# Side-chain replacements in a minibinder for an Hpt domain protein

Target, an Hpt domain-containing protein from Sunxiuqinia elliptica: MSNKKNITSYSLKTVRAFAQDDEQSLRLILQSFVSSSQENLQRLKHDLKEGDSDELAELAHKMLAMFRQLEADEIVQLLKQLEEKNTPFEQREARAQQVIPLIEQLLQEIKTSYQLH

Starting binder, 73 residues: NLTKEERKEKILKKAAEMFDELLDKAEEKGDYEKMEKIEDLAEMFLELLENFFDKMSDKMFEKLLENMIKYVQ

Computed backbone of the complex, before any changes:
Amino acid sequence: MSNKKNITSYSLKTVRAFAQDDEQSLRLILQSFVSSSQENLQRLKHDLKEGDSDELAELAHKMLAMFRQLEADEIVQLLKQLEEKNTPFEQREARAQQVIPLIEQLLQEIKTSYQLH
Amino acid sequence: NLTKEERKEKILKKAAEMFDELLDKAEEKGDYEKMEKIEDLAEMFLELLENFFDKMSDKMFEKLLENMIKYVQ
Repeated sequence: MSNKKNITSYSLKTVRAFAQDDEQSLRLILQSFVSSSQENLQRLKHDLKEGDSDELAELAHKMLAMFRQLEADEIVQLLKQLEEKNTPFEQREARAQQVIPLIEQLLQEIKTSYQLH
Repeated sequence: NLTKEERKEKILKKAAEMFDELLDKAEEKGDYEKMEKIEDLAEMFLELLENFFDKMSDKMFEKLLENMIKYVQ
């Protein structure tokens, strides 16, 4: 019985449209997304630890472009809150702690579904 | 005989021209939601190019660019 039905929703409809029936292109696009997102997660954790408010906002902005293409609405909304420089850093830190596990879970699901690294 | 960096720069320049044209058209119509979508796609294309230029052919990147442009139109 799966209590994991609360994983963040996403859709590959847009990415599949970019790949246009080419499974090799789809796998390469998804591998690029996974690799970039894993790197960006490490940077996100570093920026939080260092308290780098401007770097955090810039990184959230970069990540938004990618996660919007996956229609990952919950992740997108949390990243928008991280992008908000006028929000106190403590509040943005709390949102980052919420979004990190969601991104990790989504990346793991994509990696498993397409046997990616 | 073009270097790897010169080939990558040519693809980037073509993409910039195409996305800039779409942005200009959306701005003329005041369609700021579409401008955001175009900017998102441009960012995604840059990330794919930067990370995977060595793993995808130039023709595949050009096809990907065409598909992204068509999708946002």

The site is mostly helical. It includes the target's nonpolar F18, L28, I29, A65 and M66, polar S32, S36 and Q69, and charged E39, K62 and R68. The binder meets it mainly with helices 2 and 3.

All structures and effects of sequence changes here are computed, not measured. Each trial alters the baseline, meaning the best design so far, and replacements are always in the binder.

## Trial 1: E47R + N67L

Q: Would E47R + N67L bind better or worse than the baseline?

A: Worse, by prediction, so both are dropped. In helix 2, E47 hydrogen-bonds to target S36 and forms a salt bridge with target K62. In helix 3, N67 hydrogen-bonds to target Q20 and the backbone of target F18. Arginine could repel K62, and leucine's side chain cannot hydrogen-bond, but the variant has no reliable pose to check.

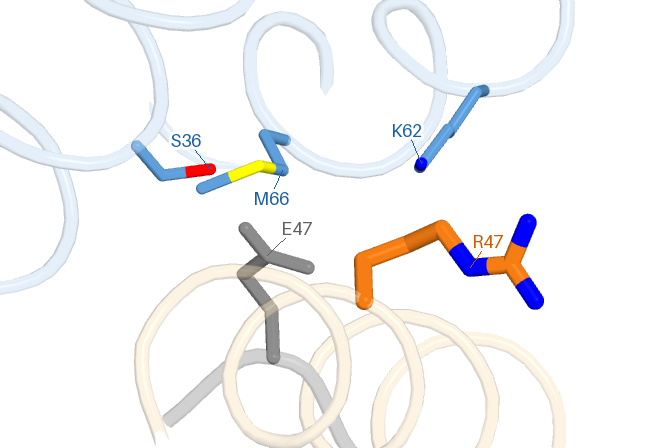
E47R near target S36, K62 and M66, with the old side chain gray, the new one orange and target residues blue. Throughout, dashed lines are the polar contacts of just the one model drawn; a bond that most other predictions lack is treated as absent in the text.

## Trial 2: E47I + M56T

Q: Does E47I + M56T make the binder bind better?

A: No, predicted binding stays about the same, and the baseline stands. I47 gives up the hydrogen bond and salt bridge but still touches target M66. In the loop, T56 rests on target L28 as methionine did. The polar contacts of E47 therefore look dispensable.

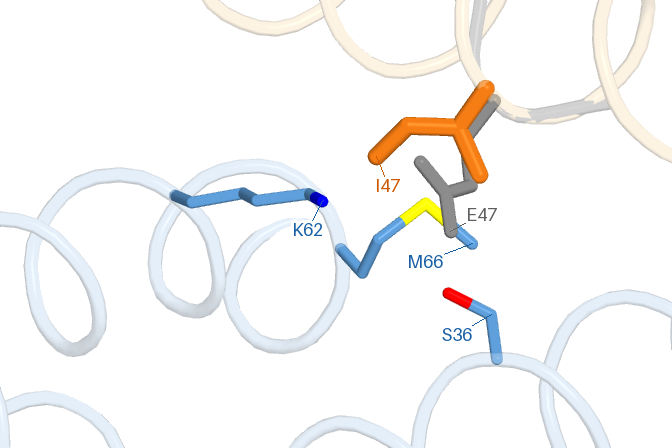
E47I with target S36, K62 and M66.

## Trial 3: E36R + F52K

Q: Is E36R + F52K likely to make the binder stickier?

A: Yes, it is predicted to be stickier and becomes the baseline. The contacts do not explain why. In helix 2, R36 trades a salt bridge with target R68 for packing against that like charge. K52 keeps phenylalanine's contacts with target Q31 and S32 but loses target L28.

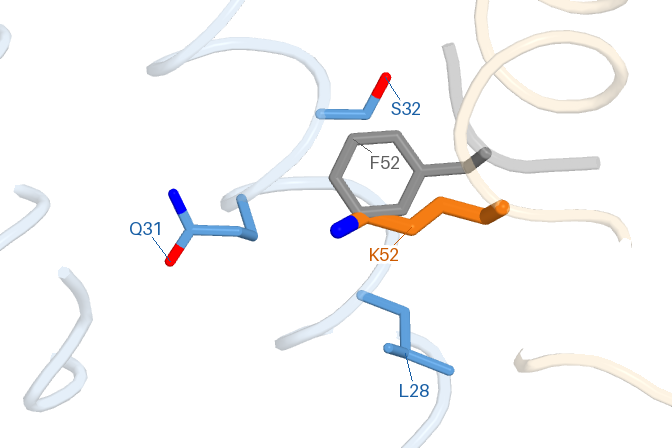
F52K with target L28, Q31 and S32.

## Trial 4: L48N + N67D

Q: Does L48N + N67D outperform the baseline at binding?

A: No, it is predicted to underperform badly and is discarded. No dependable pose emerges. L48 in helix 2 lies against target I29 and S32, where asparagine would offer less nonpolar surface. Aspartate at 67 cannot donate a side-chain hydrogen bond to the target's F18 backbone. Either could be responsible.

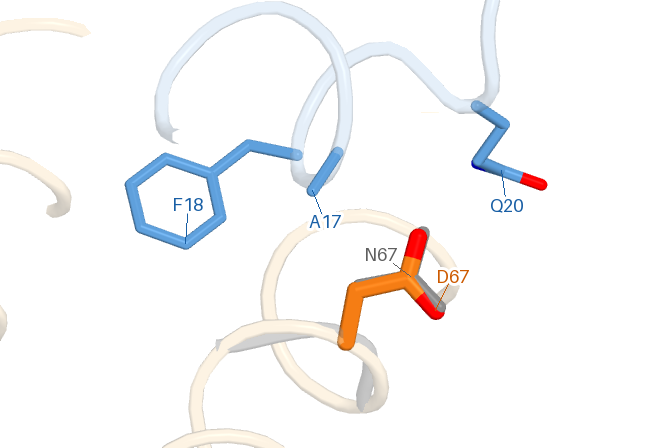
N67D laid onto the baseline's pose, with target A17, F18 and Q20.

## Trial 5: D40Y + N67L

Q: Is D40Y + N67L favourable or unfavourable for binding?

A: Strongly unfavourable in the prediction, so neither stays. D40 in helix 2 touches target A65 and pairs with target R68, a salt bridge that bulky, neutral tyrosine cannot make. The pose is uncertain, as in trial 1, which casts suspicion on the shared N67L without isolating it.

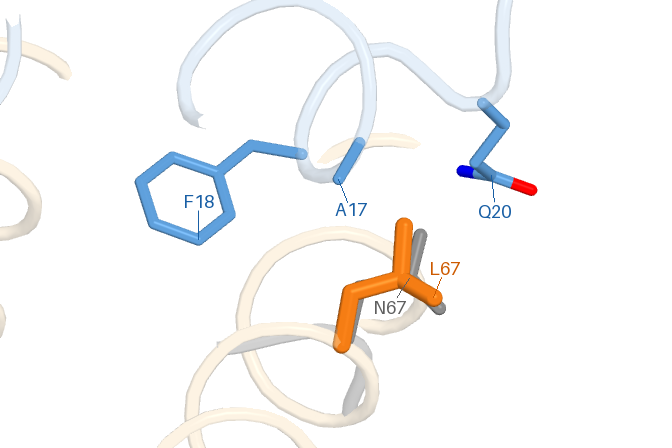
N67L laid onto the baseline's pose, with target A17, F18 and Q20.

## Trial 6: L41Y + K63L

Q: Would L41Y + K63L bind better or worse than the baseline?

A: Neither; predicted binding is about the same, and the baseline holds. Y41 in helix 2 keeps leucine's contact with target F18 and reaches target Q69, so there seems to be room for a ring. In helix 3, L63 loses lysine's contact with target Q20. The binder's Y71 also loses its hydrogen bond to target T14.

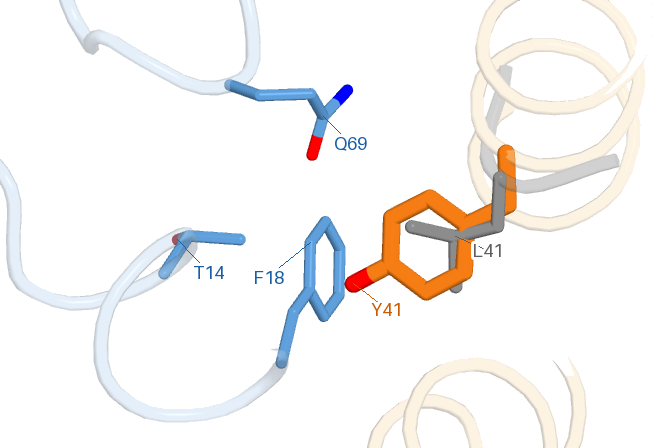
L41Y with target T14, F18 and Q69.

## Trial 7: E43K + M44R

Q: Does E43K + M44R improve binding?

A: No, it is predicted to bind far worse and is set aside. In helix 2, E43 touches target A65, while M44 sits among target F18, M66 and Q69. The variant cannot be placed with confidence. Arginine would probably bury a charge in a largely nonpolar pocket, and lysine would add positive charge near target K62.

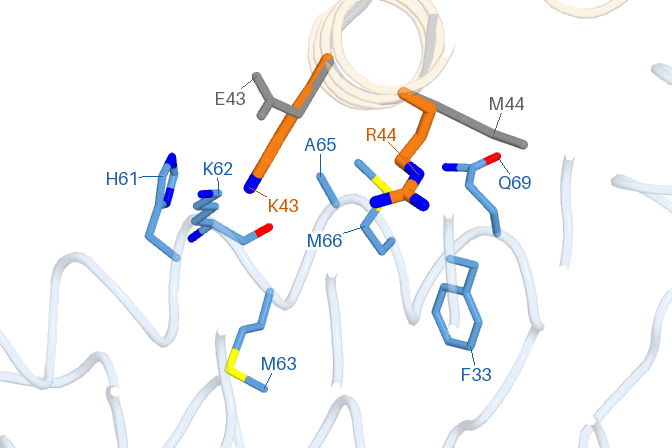
M44R + E43K laid onto the baseline's pose, with target F33, K62, A65, M66 and Q69.

## Trial 8: M44A + E47L

Q: Is M44A + E47L likely to make the binder stickier?

A: No, it is expected to be less sticky and is not kept. A44 loses target F18 and only grazes target M66 and Q69. L47 still lies against target S36 and M66, without the hydrogen bond. Since isoleucine was tolerated at 47, the underfilled pocket at 44 is the likelier cause.

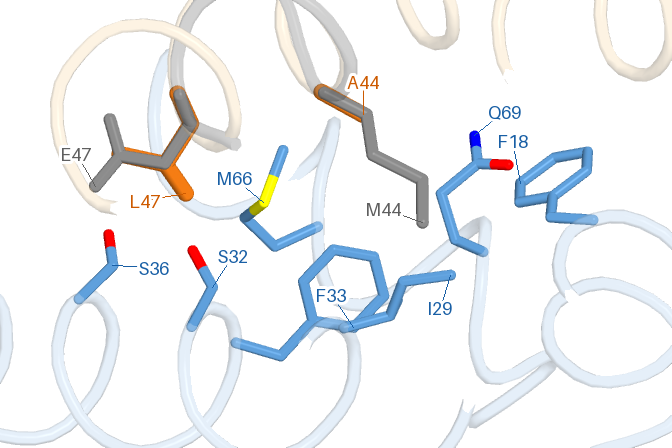
E47L + M44A with target F18, S36, M66 and Q69.

## Trial 9: L41T + L48K

Q: Does L41T + L48K outperform the baseline?

A: No, its predicted binding falls far short, and the baseline stays. The pose is unreliable. Threonine offers less surface than L41 did to target F18, and lysine puts a charge where L48 met target I29. Together with trial 4, this suggests that 48 needs a nonpolar side chain.

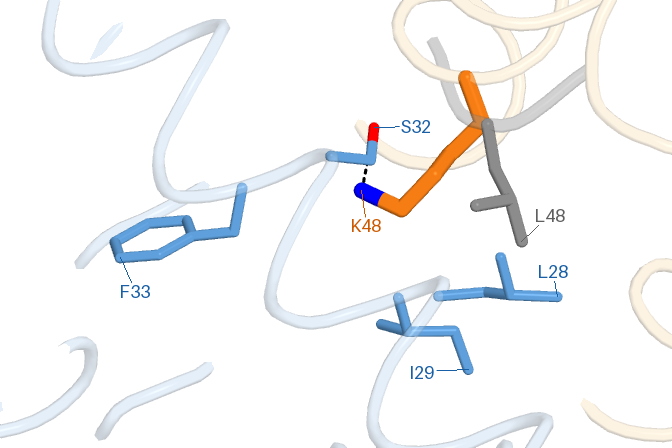
L48K with target L28, I29, S32 and F33.

## Trial 10: R36G + M68E

Q: Is R36G + M68E favourable or unfavourable for binding?

A: It is computed to be very unfavourable, so both are dropped. No convincing pose is found. Glycine removes the side chain that met target R68 and may loosen helix 2. In helix 3, the binder's M68 lies against target F18, whose ring is a poor partner for glutamate's charge.

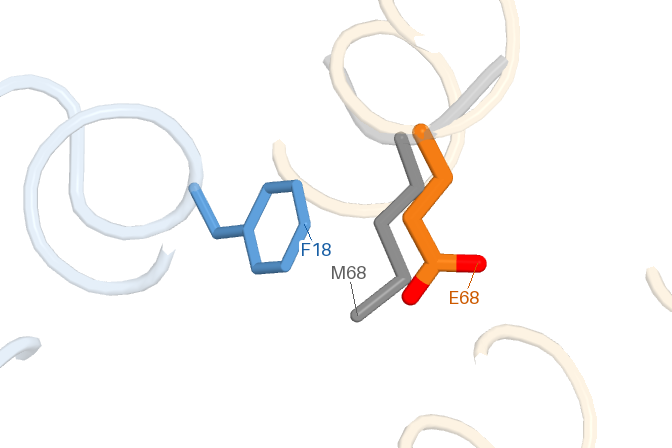
M68E laid onto the baseline's pose, with target F18.

## Trial 11: K63R + L64I

Q: Would K63R + L64I bind better or worse than the baseline?

A: Far better, by prediction, and it becomes the baseline. R63 has no lasting target contact, whereas lysine touched target Q20. Position 64 switches from target F18 to target I29, and the binder's M60 now meets target Q24. Branched isoleucine may seat helix 3 more snugly, though this pair cannot separate the two effects.

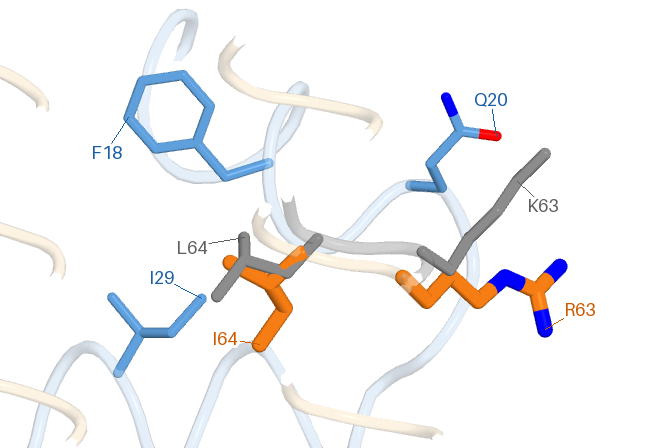
L64I + K63R with target F18, Q20 and I29.

## Trial 12: E43Y + M44F

Q: Does E43Y + M44F make the binder bind better?

A: Yes, predicted binding goes up, and both are carried forward. Y43 extends from target A65 across target K62 and M66. F44 keeps methionine's partners and adds target I29. The binder's N51 gains packing and a backbone hydrogen bond at target S32, while its E47 loses the salt bridge to target K62. The rings plausibly cover this nonpolar patch more fully.

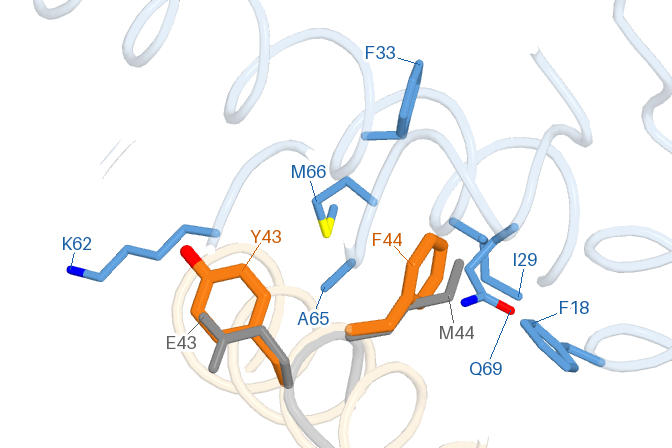
M44F + E43Y with target F18, I29, K62, A65, M66 and Q69.

## Trial 13: D40P + L41I

Q: Is D40P + L41I likely to make the binder stickier?

A: No, it is modelled as much less sticky and is discarded. I41 still touches target F18. P40 touches target A65 and R68 but loses the salt bridge, and the binder's R36 also parts from target R68. Proline lacks a backbone NH and may distort helix 2.

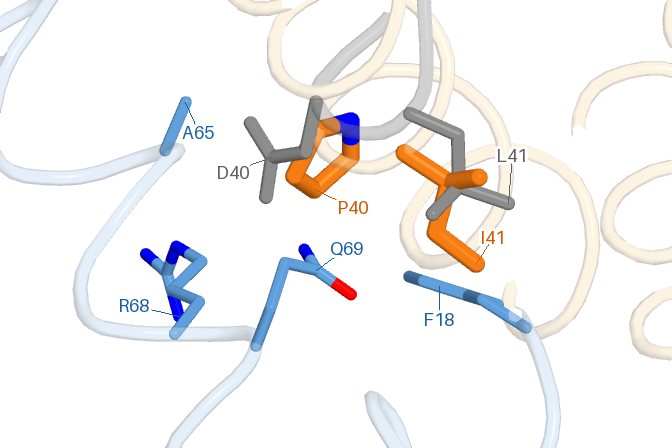
D40P + L41I with target F18, A65, R68 and Q69.

## Trial 14: F44Y + N51T

Q: Does F44Y + N51T outperform the baseline?

A: No, it underperforms by a wide predicted margin, so neither stays. Y44 keeps target I29, M66 and Q69 but loses target F18, perhaps because its hydroxyl suits the pocket poorly. In helix 2, the shorter T51 still hydrogen-bonds to the side chain of target S32, but loses asparagine's packing and its bond to that residue's backbone. Either loss could matter.

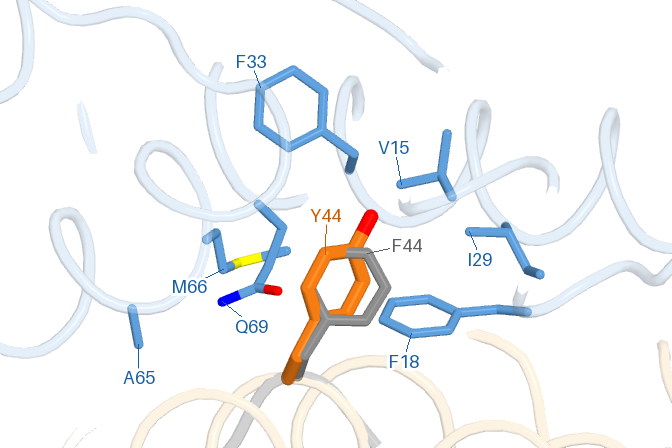
F44Y with target F18, I29, M66 and Q69.

## Trial 15: D40P + N51G

Q: Is D40P + N51G favourable or unfavourable for binding?

A: Highly unfavourable in the prediction, and the baseline holds. P40 again forfeits the salt bridge with target R68. G51 hardly reaches target S32 and loses asparagine's hydrogen bonds there. Both residues also tend to destabilize helices, which may compound these losses.

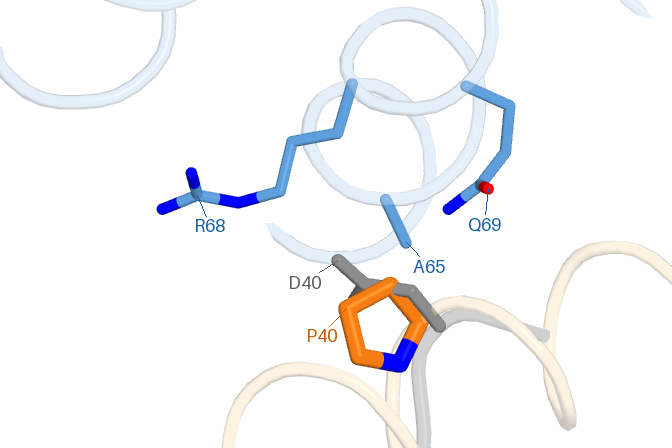
D40P with target A65, R68 and Q69.

## Trial 16: K52M + D54E

Q: Would K52M + D54E bind better or worse than the baseline?

A: Neither; the prediction is about the same, so the pair is not adopted. M52 lies along target L28, Q31 and S32, just as lysine does in this baseline, suggesting that its charge matters little. Position 54, also in helix 2, makes no consistent target contact with either acid.

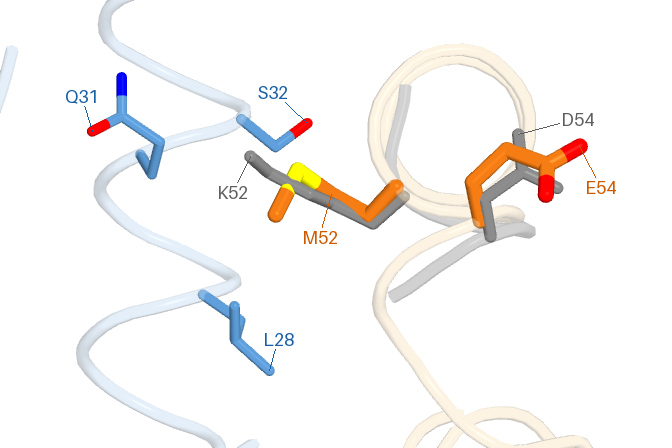
K52M + D54E with target L28, Q31 and S32.

## Trial 17: E50R + K55E

Q: Does E50R + K55E improve binding?

A: Yes, predicted binding rises, and this becomes the baseline. In helix 2, E50 had no stable partner, but R50 forms a salt bridge with target E39. Position 55 only brushes target L28 before and after. The binder's E47 gains a backbone hydrogen bond to target S32, though it now sits near the like charge of target E39. The new salt bridge is a plausible but unisolated cause.

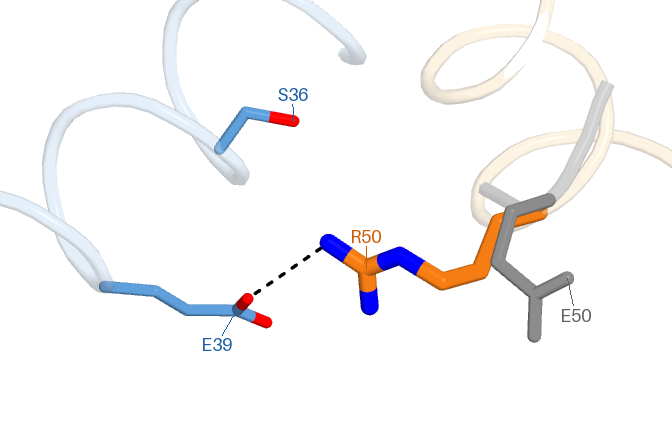
E50R with target S36 and E39.

## Trial 18: K10R + R63K

Q: Is K10R + R63K likely to make the binder stickier?

A: No, predicted binding is about unchanged, and the baseline stays. Position 10 in helix 1 makes no regular target contact either way. Position 63 merely shifts from grazing target D22 to grazing target Q20. That lysine can return here suggests L64I drove the gain in trial 11.

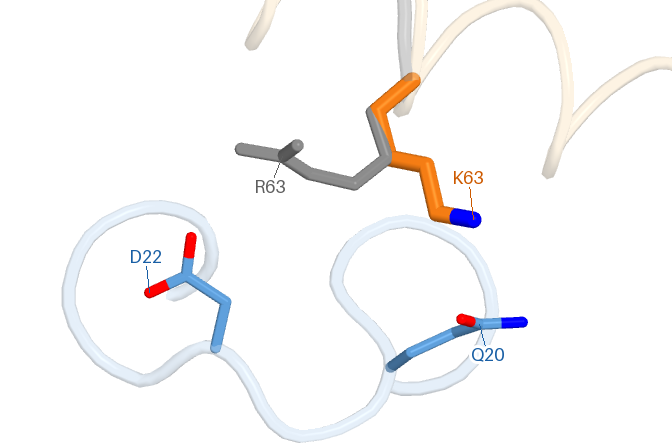
R63K with target Q20 and D22.

## Trial 19: N67S + M68I

Q: Does N67S + M68I outperform the baseline?

A: No, they are predicted to perform alike, so neither replacement is kept. S67 still touches target F18 and Q20, and hydrogen-bonds to the backbone of target A17 instead of F18. I68 preserves methionine's packing on target F18. Each seems to retain the essential chemistry of its position.

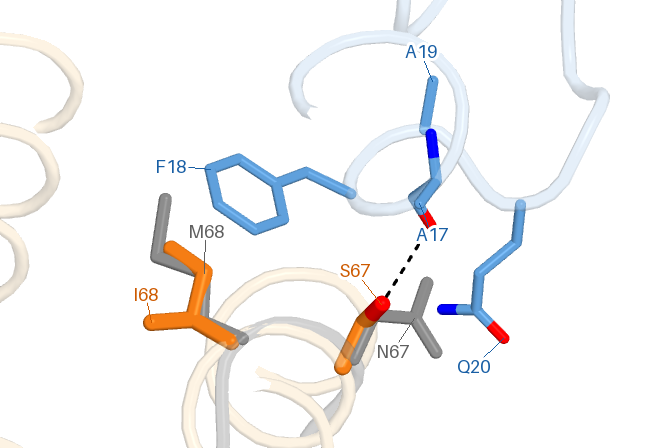
N67S + M68I with target A17, F18, A19 and Q20.

## What this target wants

The best design comes from trial 17 and carries E36R + E43Y + M44F + E50R + F52K + K55E + K63R + L64I. Its modelled interface is confident, and it is predicted to bind far better than the start.

Final binder: NLTKEERKEKILKKAAEMFDELLDKAEEKGDYEKMRKIEDLAYFFLELLRNKFDEMSDKMFERILENMIKYVQ

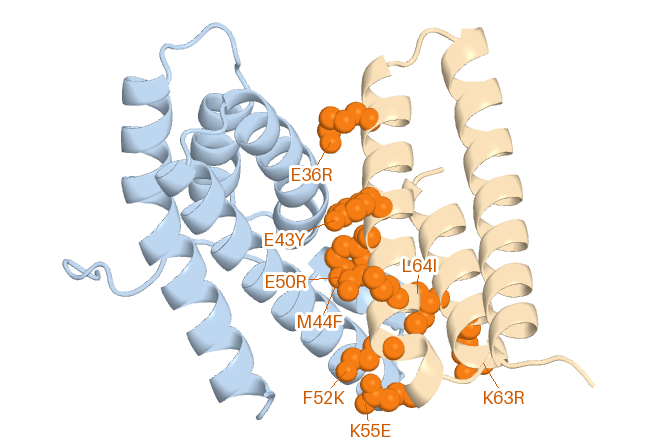
The whole final complex, with the target pale blue, the binder pale orange and side chains that differ from the start as orange spheres.

The predictions favor a well-filled nonpolar centre over target F18, I29 and M66. The binder supplies it with phenylalanine at 44, leucine at 48, isoleucine at 64 and hydrophobic side chains at 41 and 68, flanked by tyrosines at 43 and 71.

Around that centre, they favor well-placed polar partners: binder D40 for target R68, binder N51 for target S32 and binder R50 for target E39. Position 67 appears to need a donor to the target backbone, such as asparagine or serine. Binder positions 52, 54, 56 and 63 look more forgiving, and 47 tolerates isoleucine.

The predictions disfavor charges at binder positions 44, 48 and 68, alanine or tyrosine at 44, leucine or aspartate at 67, and proline or glycine along the contact face of helix 2. Because every replacement came in a pair, these single-position preferences remain inferences.